Interviewer: The target is a putative gamma-glutamylcyclotransferase from Nocardia: MFAYGTLQFGPVLEVLLGRTPEMDVAVARGWRVAALPQRLYPGLVAEPGRMAGGLVLRGLTAADWRIIEAFEDPEYDLRPIELIGYEQPVRTFVWSSAVTGNDWLPEVFVSHHLDRYVERTAQWRQERA

The starting antibody Fv, with heavy (HC) and light (LC) chains each numbered sequentially, is: VH: QVQLQESGAELVRPGASVKLSCKASGYSIYFAPINWVKQRPGQGLEWIGNILLRAWLNNYNQKFKDKATLTVDKSSNTAYIQLSSPTSEDSAVYYCTRGRAYFDYWGQGTTLTVSA VL: DIQLTQSPALMSASPGEKVTMTCSASSSVRYVYWYQQKPRSSPKPWIYLTSNLASGVPARFSGSGSGTSYSLTISSMEAEDAATYYCQQKRGSSWTFGGGTKLELK

Backbone model:
């Protein structure tokens, strides 16, 4: 799975999945990581000439996928996209609704939101244990 | 302006552990991967490994897995490579460099000499 | 792992000559990257995504190729182009470099 947003952070993965999976550094050509209206997490939208940096999460079990799909906003569309250095398309959560004109900035997320996001993710996960 | 400033040249005896540094400025090493590359005198380039702190990620070239240990210090914005049990085969220039698919910014290189 | 073989290992060219060097991959890759290195200097990004010039690279340089065969071309050699050129690829968590082509001014 290609993770370009909040699933790139070790603390988030740890509370959501109980571990950090095997990961590769990756880039998607022709995509933008957009800030979303009224959400802390971003959306991936097609945009020629842009690059979206992220990670490929490997070795996800069927249980991991069920947790991730239940956790992710229903407005995401799970579909394969092409990544630099990968022969086969890799699944990712593409945003299907409106975006803002702003890029999502991981620096802003970390400085203002990450700790609370990790706490809320852990609570959500606990409610489904 | 993105810059990677590496530590000065090192001369060590075989077996004496050595730790090289790469101080970044103009961006935070927490958010971007740092790679290390080895170049022996008159030879080509070899990728050693990378580290991405925000993801708790360290990847190593299998050739270097028992030789190199990559770490970062977020507070000083500095990356490190530690070489265990150095031999003359470890005498080289060591570069730190940034990038995901290709390497866009490079340090000036640190020359390590392992003397007999 | 992907092995990159650069040819020739050493070449020379006079000012104004067209220069072409190759990078061959042991199996198909999607993109190749090129670096220029001068003596006692770190490598500089030169060409990315096979054909895009990095910032500050003269327009006389071009890159092309697909599959297992890639090339770097200088349309008209200049003295400042004398350097060693390395190709590079990424597949998953595997970054590999070619052995380099040393280009000398004749």
């Amino acid at each position: 799975m290609f993770a370009y947003g909040t699933l790139q952070f070790g603390p988030v993965l740890e509370v959501l999945l109980g571990r950090t999976p095997e990961m590769d550094v990756a880039v998607a050509r022709g995509w933008r990581v957009a800030a979303l209206p009224q959400r802390l997490y971003p959306g991936l939208v097609a945009e020629p000439g842009r690059m979206a940096g992220g990670l490929v999460l490997r070795g996800l079990t069927a249980a991991d996928w069920r947790i991730i799909e239940a956790f992710e906003d229903p407005e995401y569309d799970l579909r394969p996209i092409e990544l630099i250095g990968y022969e086969q398309p890799v699944r990712t959560f593409v945003w299907s609704s409106a975006v803002t004109g702003n890029d999502w900035l991981p620096e802003v997320f970390v400085s203002h939101h990450l700790d609370r996001y990790v706490e809320r993710t852990a609570q959500w996960r606990q409610e489904r244990a | 302006q993105v810059q990677l400033q590496e530590s000065g040249a090192e001369l060590v005896r075989p077996g004496a552990s050595v730790k090289l540094s790469c101080k970044a400025s103009g961006y935070s090493i927490y958010f971007a991967p740092i790679n290390w590359v080895k170049q022996r005198p008159g030879q080509g380039l070899e990728w050693i490994g990378n580290i991405l702190l925000r993801a708790w990620l360290n990847n190593y070239n299998q050739k270097f897995k028992d030789k190199a240990t990559l770490t970062v210090d977020k507070s000083s914005n500095t990356a490190y490579i530690q070489l265990s049990s150095p031999t003359s085969e470890d005498s080289a220039v060591y570069y730190c460099t940034r990038g995901r698919a290709y390497f866009d910014y490079w340090g000036q290189g640190t020359t390590l000499t392992v003397s007999a | 792992d992907i092995q990159l073989t650069q040819s020739p290992a050493l070449m020379s060219a006079s000012p104004g000559e067209k220069v072409t060097m190759t990078c061959s991959a042991s199996s198909s890759v999607r993109y190749v990257y090129w670096y220029q290195q001068k003596p006692r200097s770190s490598p500089k990004p030169w060409i990315y995504l096979t054909s895009n010039l990095a910032s500050g690279v003269p327009a006389r340089f071009s890159g092309s190729g697909s599959g297992t065969s890639y090339s770097l071309t200088i349309s008209s050699m200049e003295a400042e182009d004398a350097a060693t050129y390395y190709c590079q690829q990424k597949r998953g968590s595997s970054w590999t470099f070619g052995g380099g082509t040393k280009l000398e001014l004749k």

Designer: All structures and effects on binding here are computed predictions, not measurements.

Interviewer: What happens with HC Leu52Val and LC Asn52Leu together?

Designer: Computed binding goes down sharply. HC Leu52 only grazes target Leu55, as LC Asn52 does target Arg29, and the mutant cannot be placed reliably. Such marginal contacts don't explain the loss, and neither substitution can be singled out.

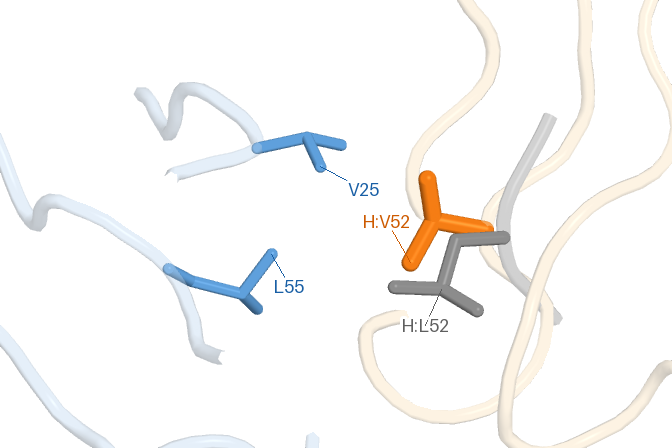
HC Leu52Val near target Val25 and Leu55, with the old side chain gray, the new one orange and target residues blue. Throughout, dashed lines are the polar contacts of just the one model drawn; the description keeps to bonds found in a majority of the models.

Interviewer: And HC Pro33Arg?

Designer: It is predicted to be very damaging. Pro33, in CDR-H1, rests against Val25 on a target strand. The mutant's pose is uncertain, but a long, charged side chain probably suits this nonpolar spot poorly.

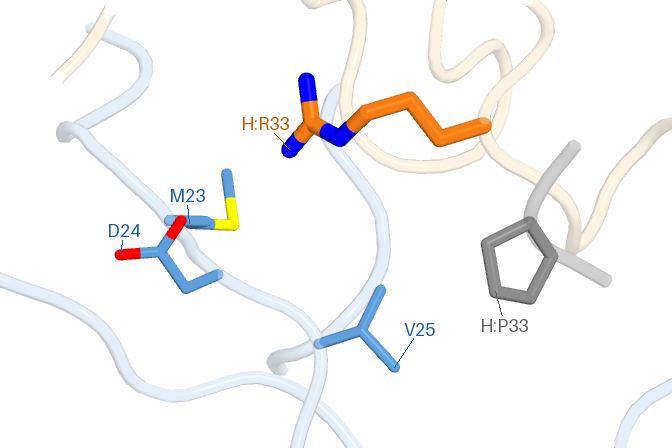
HC Pro33Arg beside target Met23, Asp24 and Val25.

Interviewer: What does LC Arg91Tyr do?

Designer: It is predicted to weaken binding greatly. Arg91, in CDR-L3, forms a salt bridge with target Glu87, which neutral tyrosine cannot make. Without a dependable pose, though, the cause remains open.

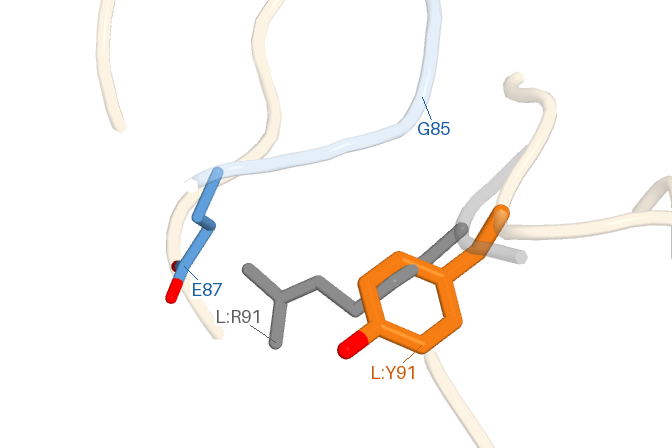
LC Arg91Tyr beside target Gly85 and Glu87.

Interviewer: How does LC Leu49Arg fare?

Designer: It is computed to be highly unfavorable. Leu49, in CDR-L2, lies against target Arg29, Met51 and Ile84. No trustworthy pose emerges, but placing a positive charge beside Arg29 and two hydrophobic residues is plausibly costly.

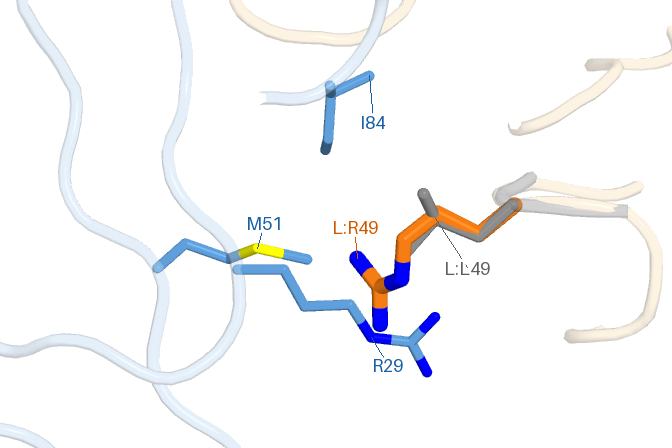
LC Leu49Arg overlaid on the reference pose, with target Arg29, Met51 and Ile84.

Interviewer: What about HC Phe31Asn?

Designer: Computed binding drops steeply. The CDR-H1 phenylalanine covers Pro106, Glu107 and Val110 on a target helix. The mutant's placement is unreliable, but small, polar asparagine presumably cannot replace the ring's broad nonpolar face.

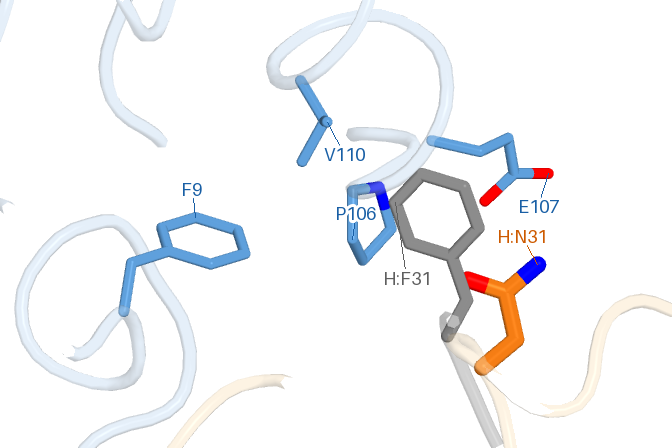
HC Phe31Asn with target Phe9, Pro106, Glu107 and Val110.

Interviewer: And LC Gly92Tyr?

Designer: That is predicted to strengthen binding, and the mutant becomes the reference. The backbone hydrogen bond to target Gly85 survives, while the new ring meets target Tyr86, suggesting that a side chain here reaches surface glycine leaves unused. Elsewhere, HC Leu57 gains contact with target Val25, and LC Leu49 loses target Met51.

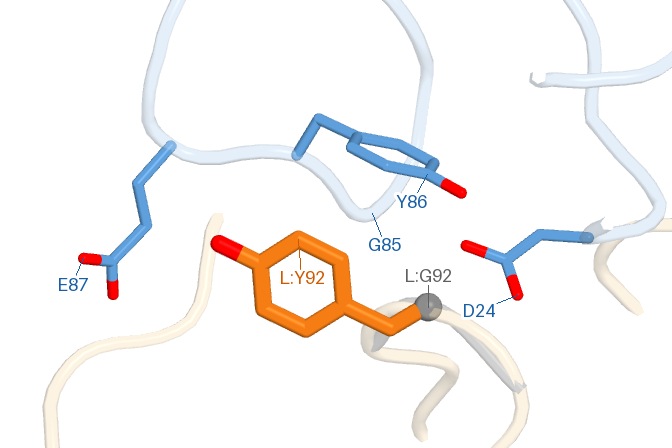
LC Gly92Tyr with target Asp24, Gly85, Tyr86 and Glu87.

Interviewer: What comes of LC Tyr31Arg?

Designer: It is predicted to be severely damaging. Tyr31, in CDR-L1, hydrogen-bonds to target Arg29 and leans on target Ile84. The new pose is uncertain, but arginine may repel Arg29 while covering Ile84 less well.

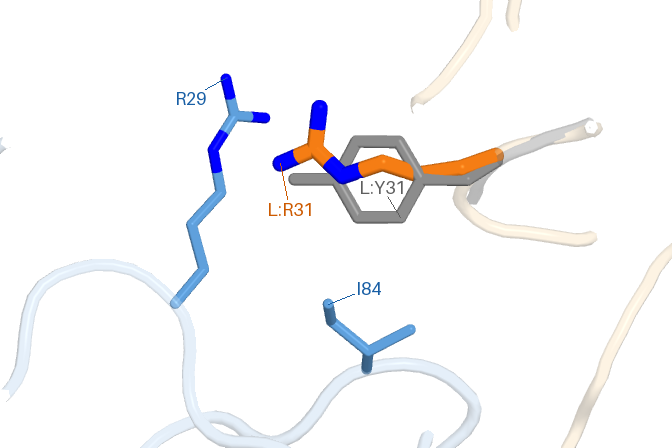
LC Tyr31Arg overlaid on the reference pose, with target Arg29 and Ile84.

Interviewer: How about HC Arg54Met?

Designer: Computed binding goes up substantially, so this becomes the reference. Arg54, in CDR-H2, hydrogen-bonds to target Gln8, including its backbone. Methionine gives up those bonds but keeps the packing against target Gln8 and Phe9 and the backbone bond to target Gly10. A flexible, neutral chain may fill this space without the cost of partly burying a charge.

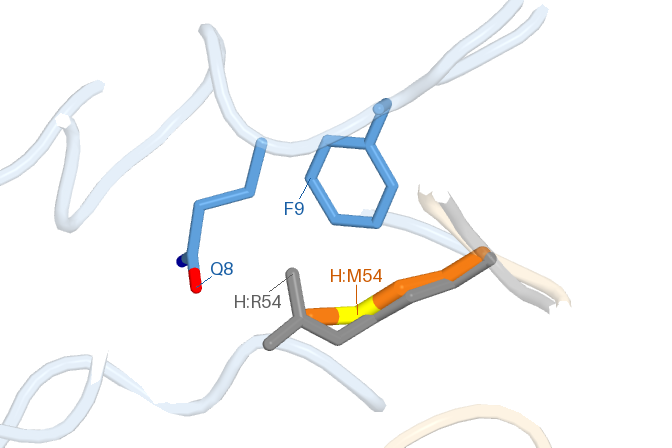
HC Arg54Met against target Gln8 and Phe9.

Interviewer: What is the effect of HC Arg100Ala?

Designer: It is predicted to be tolerated, with no real gain, so the reference stays. Arg100, in CDR-H3, touches target Val25, Val27, Gly53 and Gly54, hydrogen-bonding to the Gly54 backbone. Alanine retains only Val25. Perhaps arginine's extra contacts just offset the cost of shedding water from its charge.

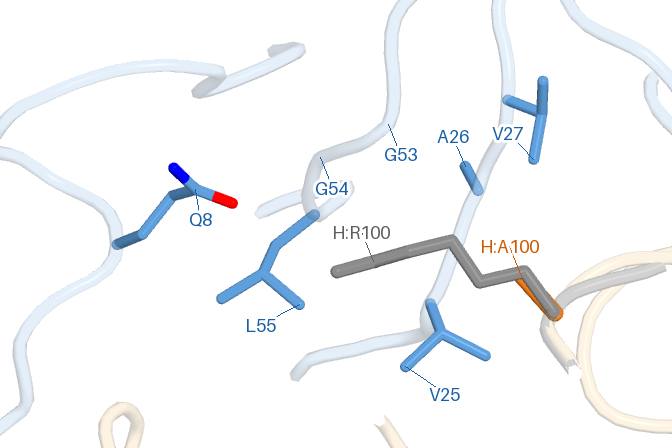
HC Arg100Ala with target Val25, Val27, Gly53 and Gly54.

Interviewer: And HC Pro33Asn combined with LC Arg30Glu?

Designer: The pair is computed to be strongly unfavorable, and no reliable pose is found. Asparagine brings a polar group to proline's place against target Val25. Glutamate replaces the salt bridge between LC Arg30 and target Glu82 with a likely repulsion. Either or both could be responsible.

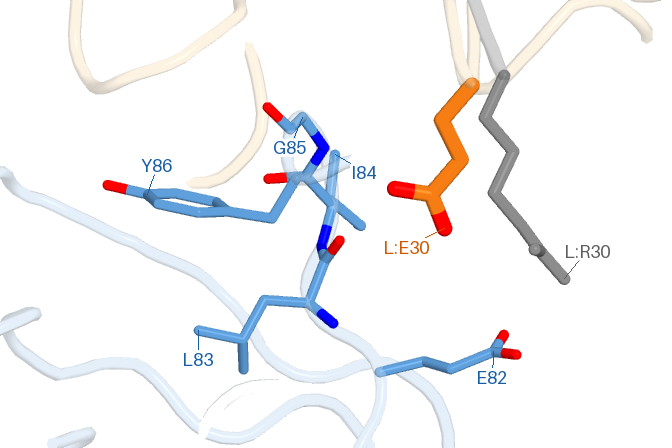
LC Arg30Glu overlaid on the reference pose, with target Glu82, Ile84 and Tyr86.

Interviewer: What about HC Arg100Met with LC Tyr92Glu?

Designer: Together they are predicted to be advantageous, and both carry into the new reference. Met100 loses target Gly54 but still covers target Val25, Val27 and Gly53, a nonpolar patch suited to its chemistry. Glu92 keeps the Gly85 backbone bond and Tyr86 contact on the target, and adds a salt bridge to target Arg58. HC Leu57 also reaches target Asp24. The credit cannot be divided between the substitutions.

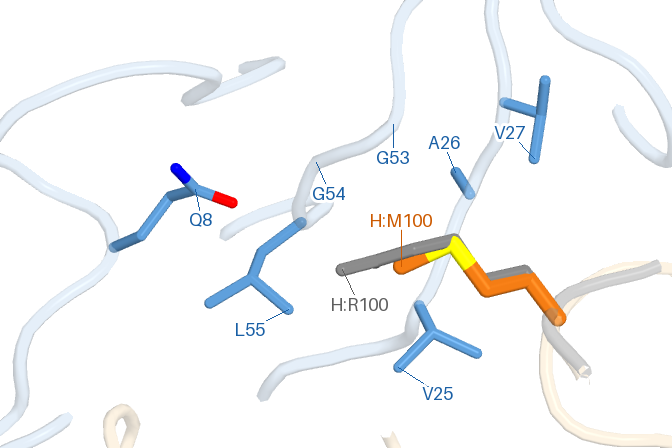
HC Arg100Met with target Val25, Val27, Gly53 and Gly54.

Interviewer: What does HC Asn59Asp do?

Designer: Computed binding is essentially unchanged, and the reference stands. Asn59, in CDR-H2, hydrogen-bonds to the backbone of target Met23, whereas aspartate only brushes that residue. The bond apparently contributes little.

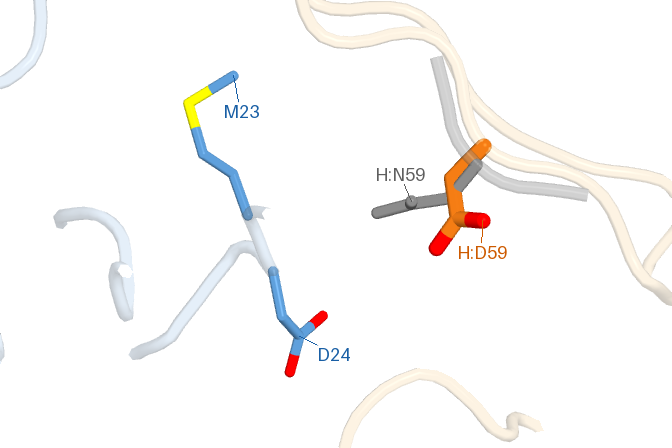
HC Asn59Asp near target Met23 and Asp24.

Interviewer: And HC Met54Phe with HC Met100Arg?

Designer: This mutant is predicted to weaken binding. Phe54 contacts the same target residues as methionine, and Arg100 regains its bond to target Gly54. However, HC Ala55 loses its packing with target Met23, HC Leu57 with target Asp24, and LC Lys90 with target Val25. The rigid ring, the restored charge or both may disturb the fit.

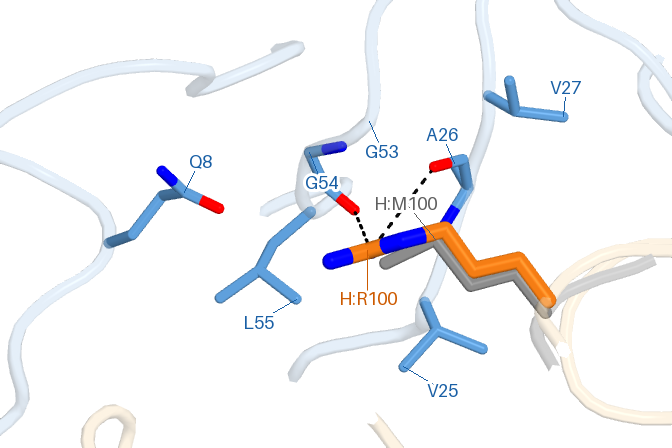
HC Met100Arg with target Val25, Val27, Gly53 and Gly54.

Interviewer: How does HC Pro33Val turn out?

Designer: It is computed to be neutral and is not kept. Valine meets target Val25 as proline does, although HC Ala55 slips away from target Met23. Given the arginine result, compact nonpolar character seems to matter more here than proline's ring.

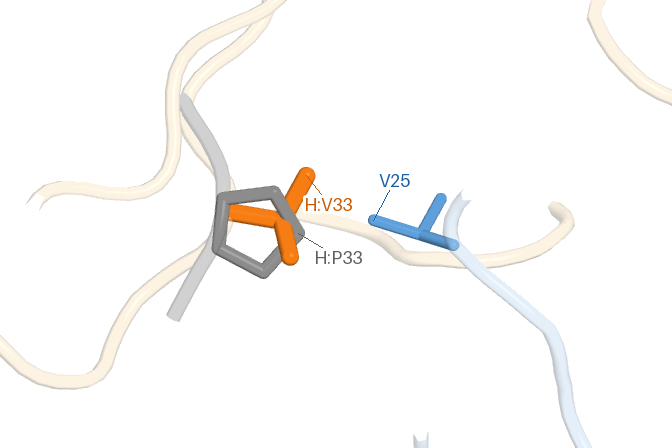
HC Pro33Val against target Val25.

Interviewer: What does LC Arg91Tyr do in the current reference?

Designer: This time it is predicted to be tolerated, though not adopted. The salt bridge to target Glu87 disappears, tyrosine only skims target Gly85 and Glu87, and LC Ser93 gains packing against target Asp24. The same substitution was very damaging in the starting design's prediction, so the intervening changes may have made the interface less dependent on this position.

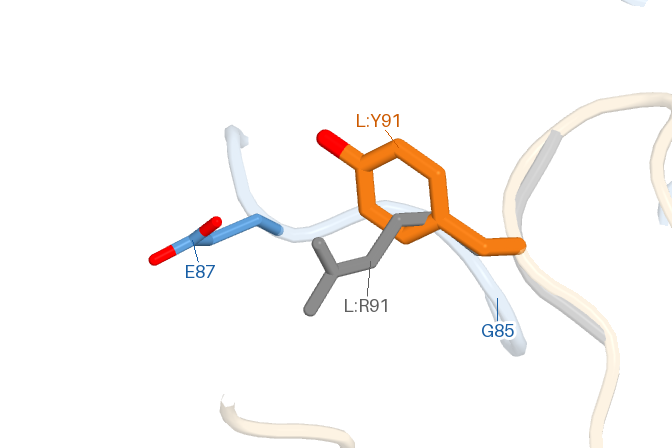
LC Arg91Tyr in the current reference, beside target Gly85 and Glu87.

Interviewer: And LC Arg91Asn?

Designer: Computed binding holds about level, leaving the reference in place. Asparagine loses target Glu87 and makes only glancing contact with target Gly85, further suggesting that the salt bridge is dispensable in this background.

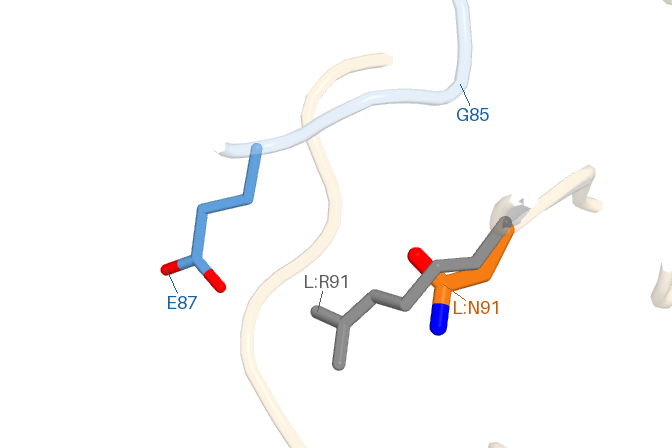
LC Arg91Asn near target Gly85 and Glu87.

Interviewer: Which design is best overall?

Designer: The one carrying HC Arg54Met, HC Arg100Met and LC Gly92Glu, which is predicted to bind far more strongly than the start, with a confidently modelled interface. Its sequence is: VH: QVQLQESGAELVRPGASVKLSCKASGYSIYFAPINWVKQRPGQGLEWIGNILLMAWLNNYNQKFKDKATLTVDKSSNTAYIQLSSPTSEDSAVYYCTRGMAYFDYWGQGTTLTVSA VL: DIQLTQSPALMSASPGEKVTMTCSASSSVRYVYWYQQKPRSSPKPWIYLTSNLASGVPARFSGSGSGTSYSLTISSMEAEDAATYYCQQKRESSWTFGGGTKLELK

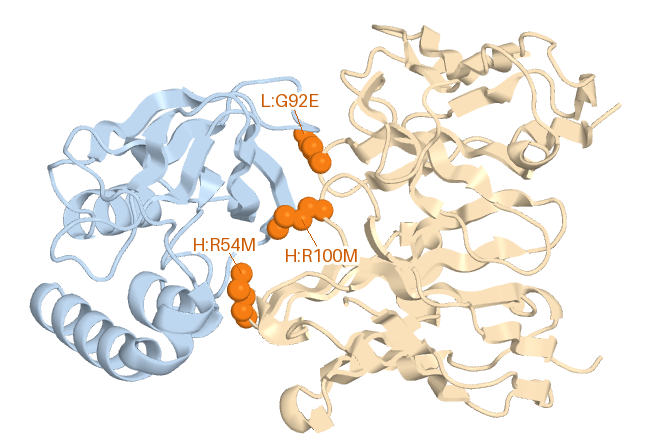
The final complex, with the target pale blue, the binder pale orange and side chains that differ from the start as orange spheres.

Interviewer: So what does this target want from a binder?

Designer: The predictions favor nonpolar coverage supported by well-matched charges. On the HC, they favor Phe31 against the target helix bearing Pro106 and Val110, compact proline or valine at 33 against target Val25, and methionine at 54 beside target Gln8 and Phe9. Methionine suits HC 100, though its gain is not isolated and alanine does as well as arginine. HC Trp56 contacts target Gly10, Pro11, Glu14 and Thr20, but is untested.

On the LC, they favor Tyr31 and Leu49 around target Arg29 and Ile84, and a side chain at 92 that reaches target Tyr86 while preserving the backbone bond to Gly85. The best design pairs LC Glu92 with target Arg58 and LC Arg30 with target Glu82, though neither pairing is tested alone. HC 59 and LC 91 accept the substitutions tried in that design.

The predictions argue against arginine at HC 33, LC 31 or LC 49, and against asparagine at HC 31. They also caution against preserving a hydrogen bond for its own sake, since the largest computed gain comes from giving up those of the HC Arg54 side chain.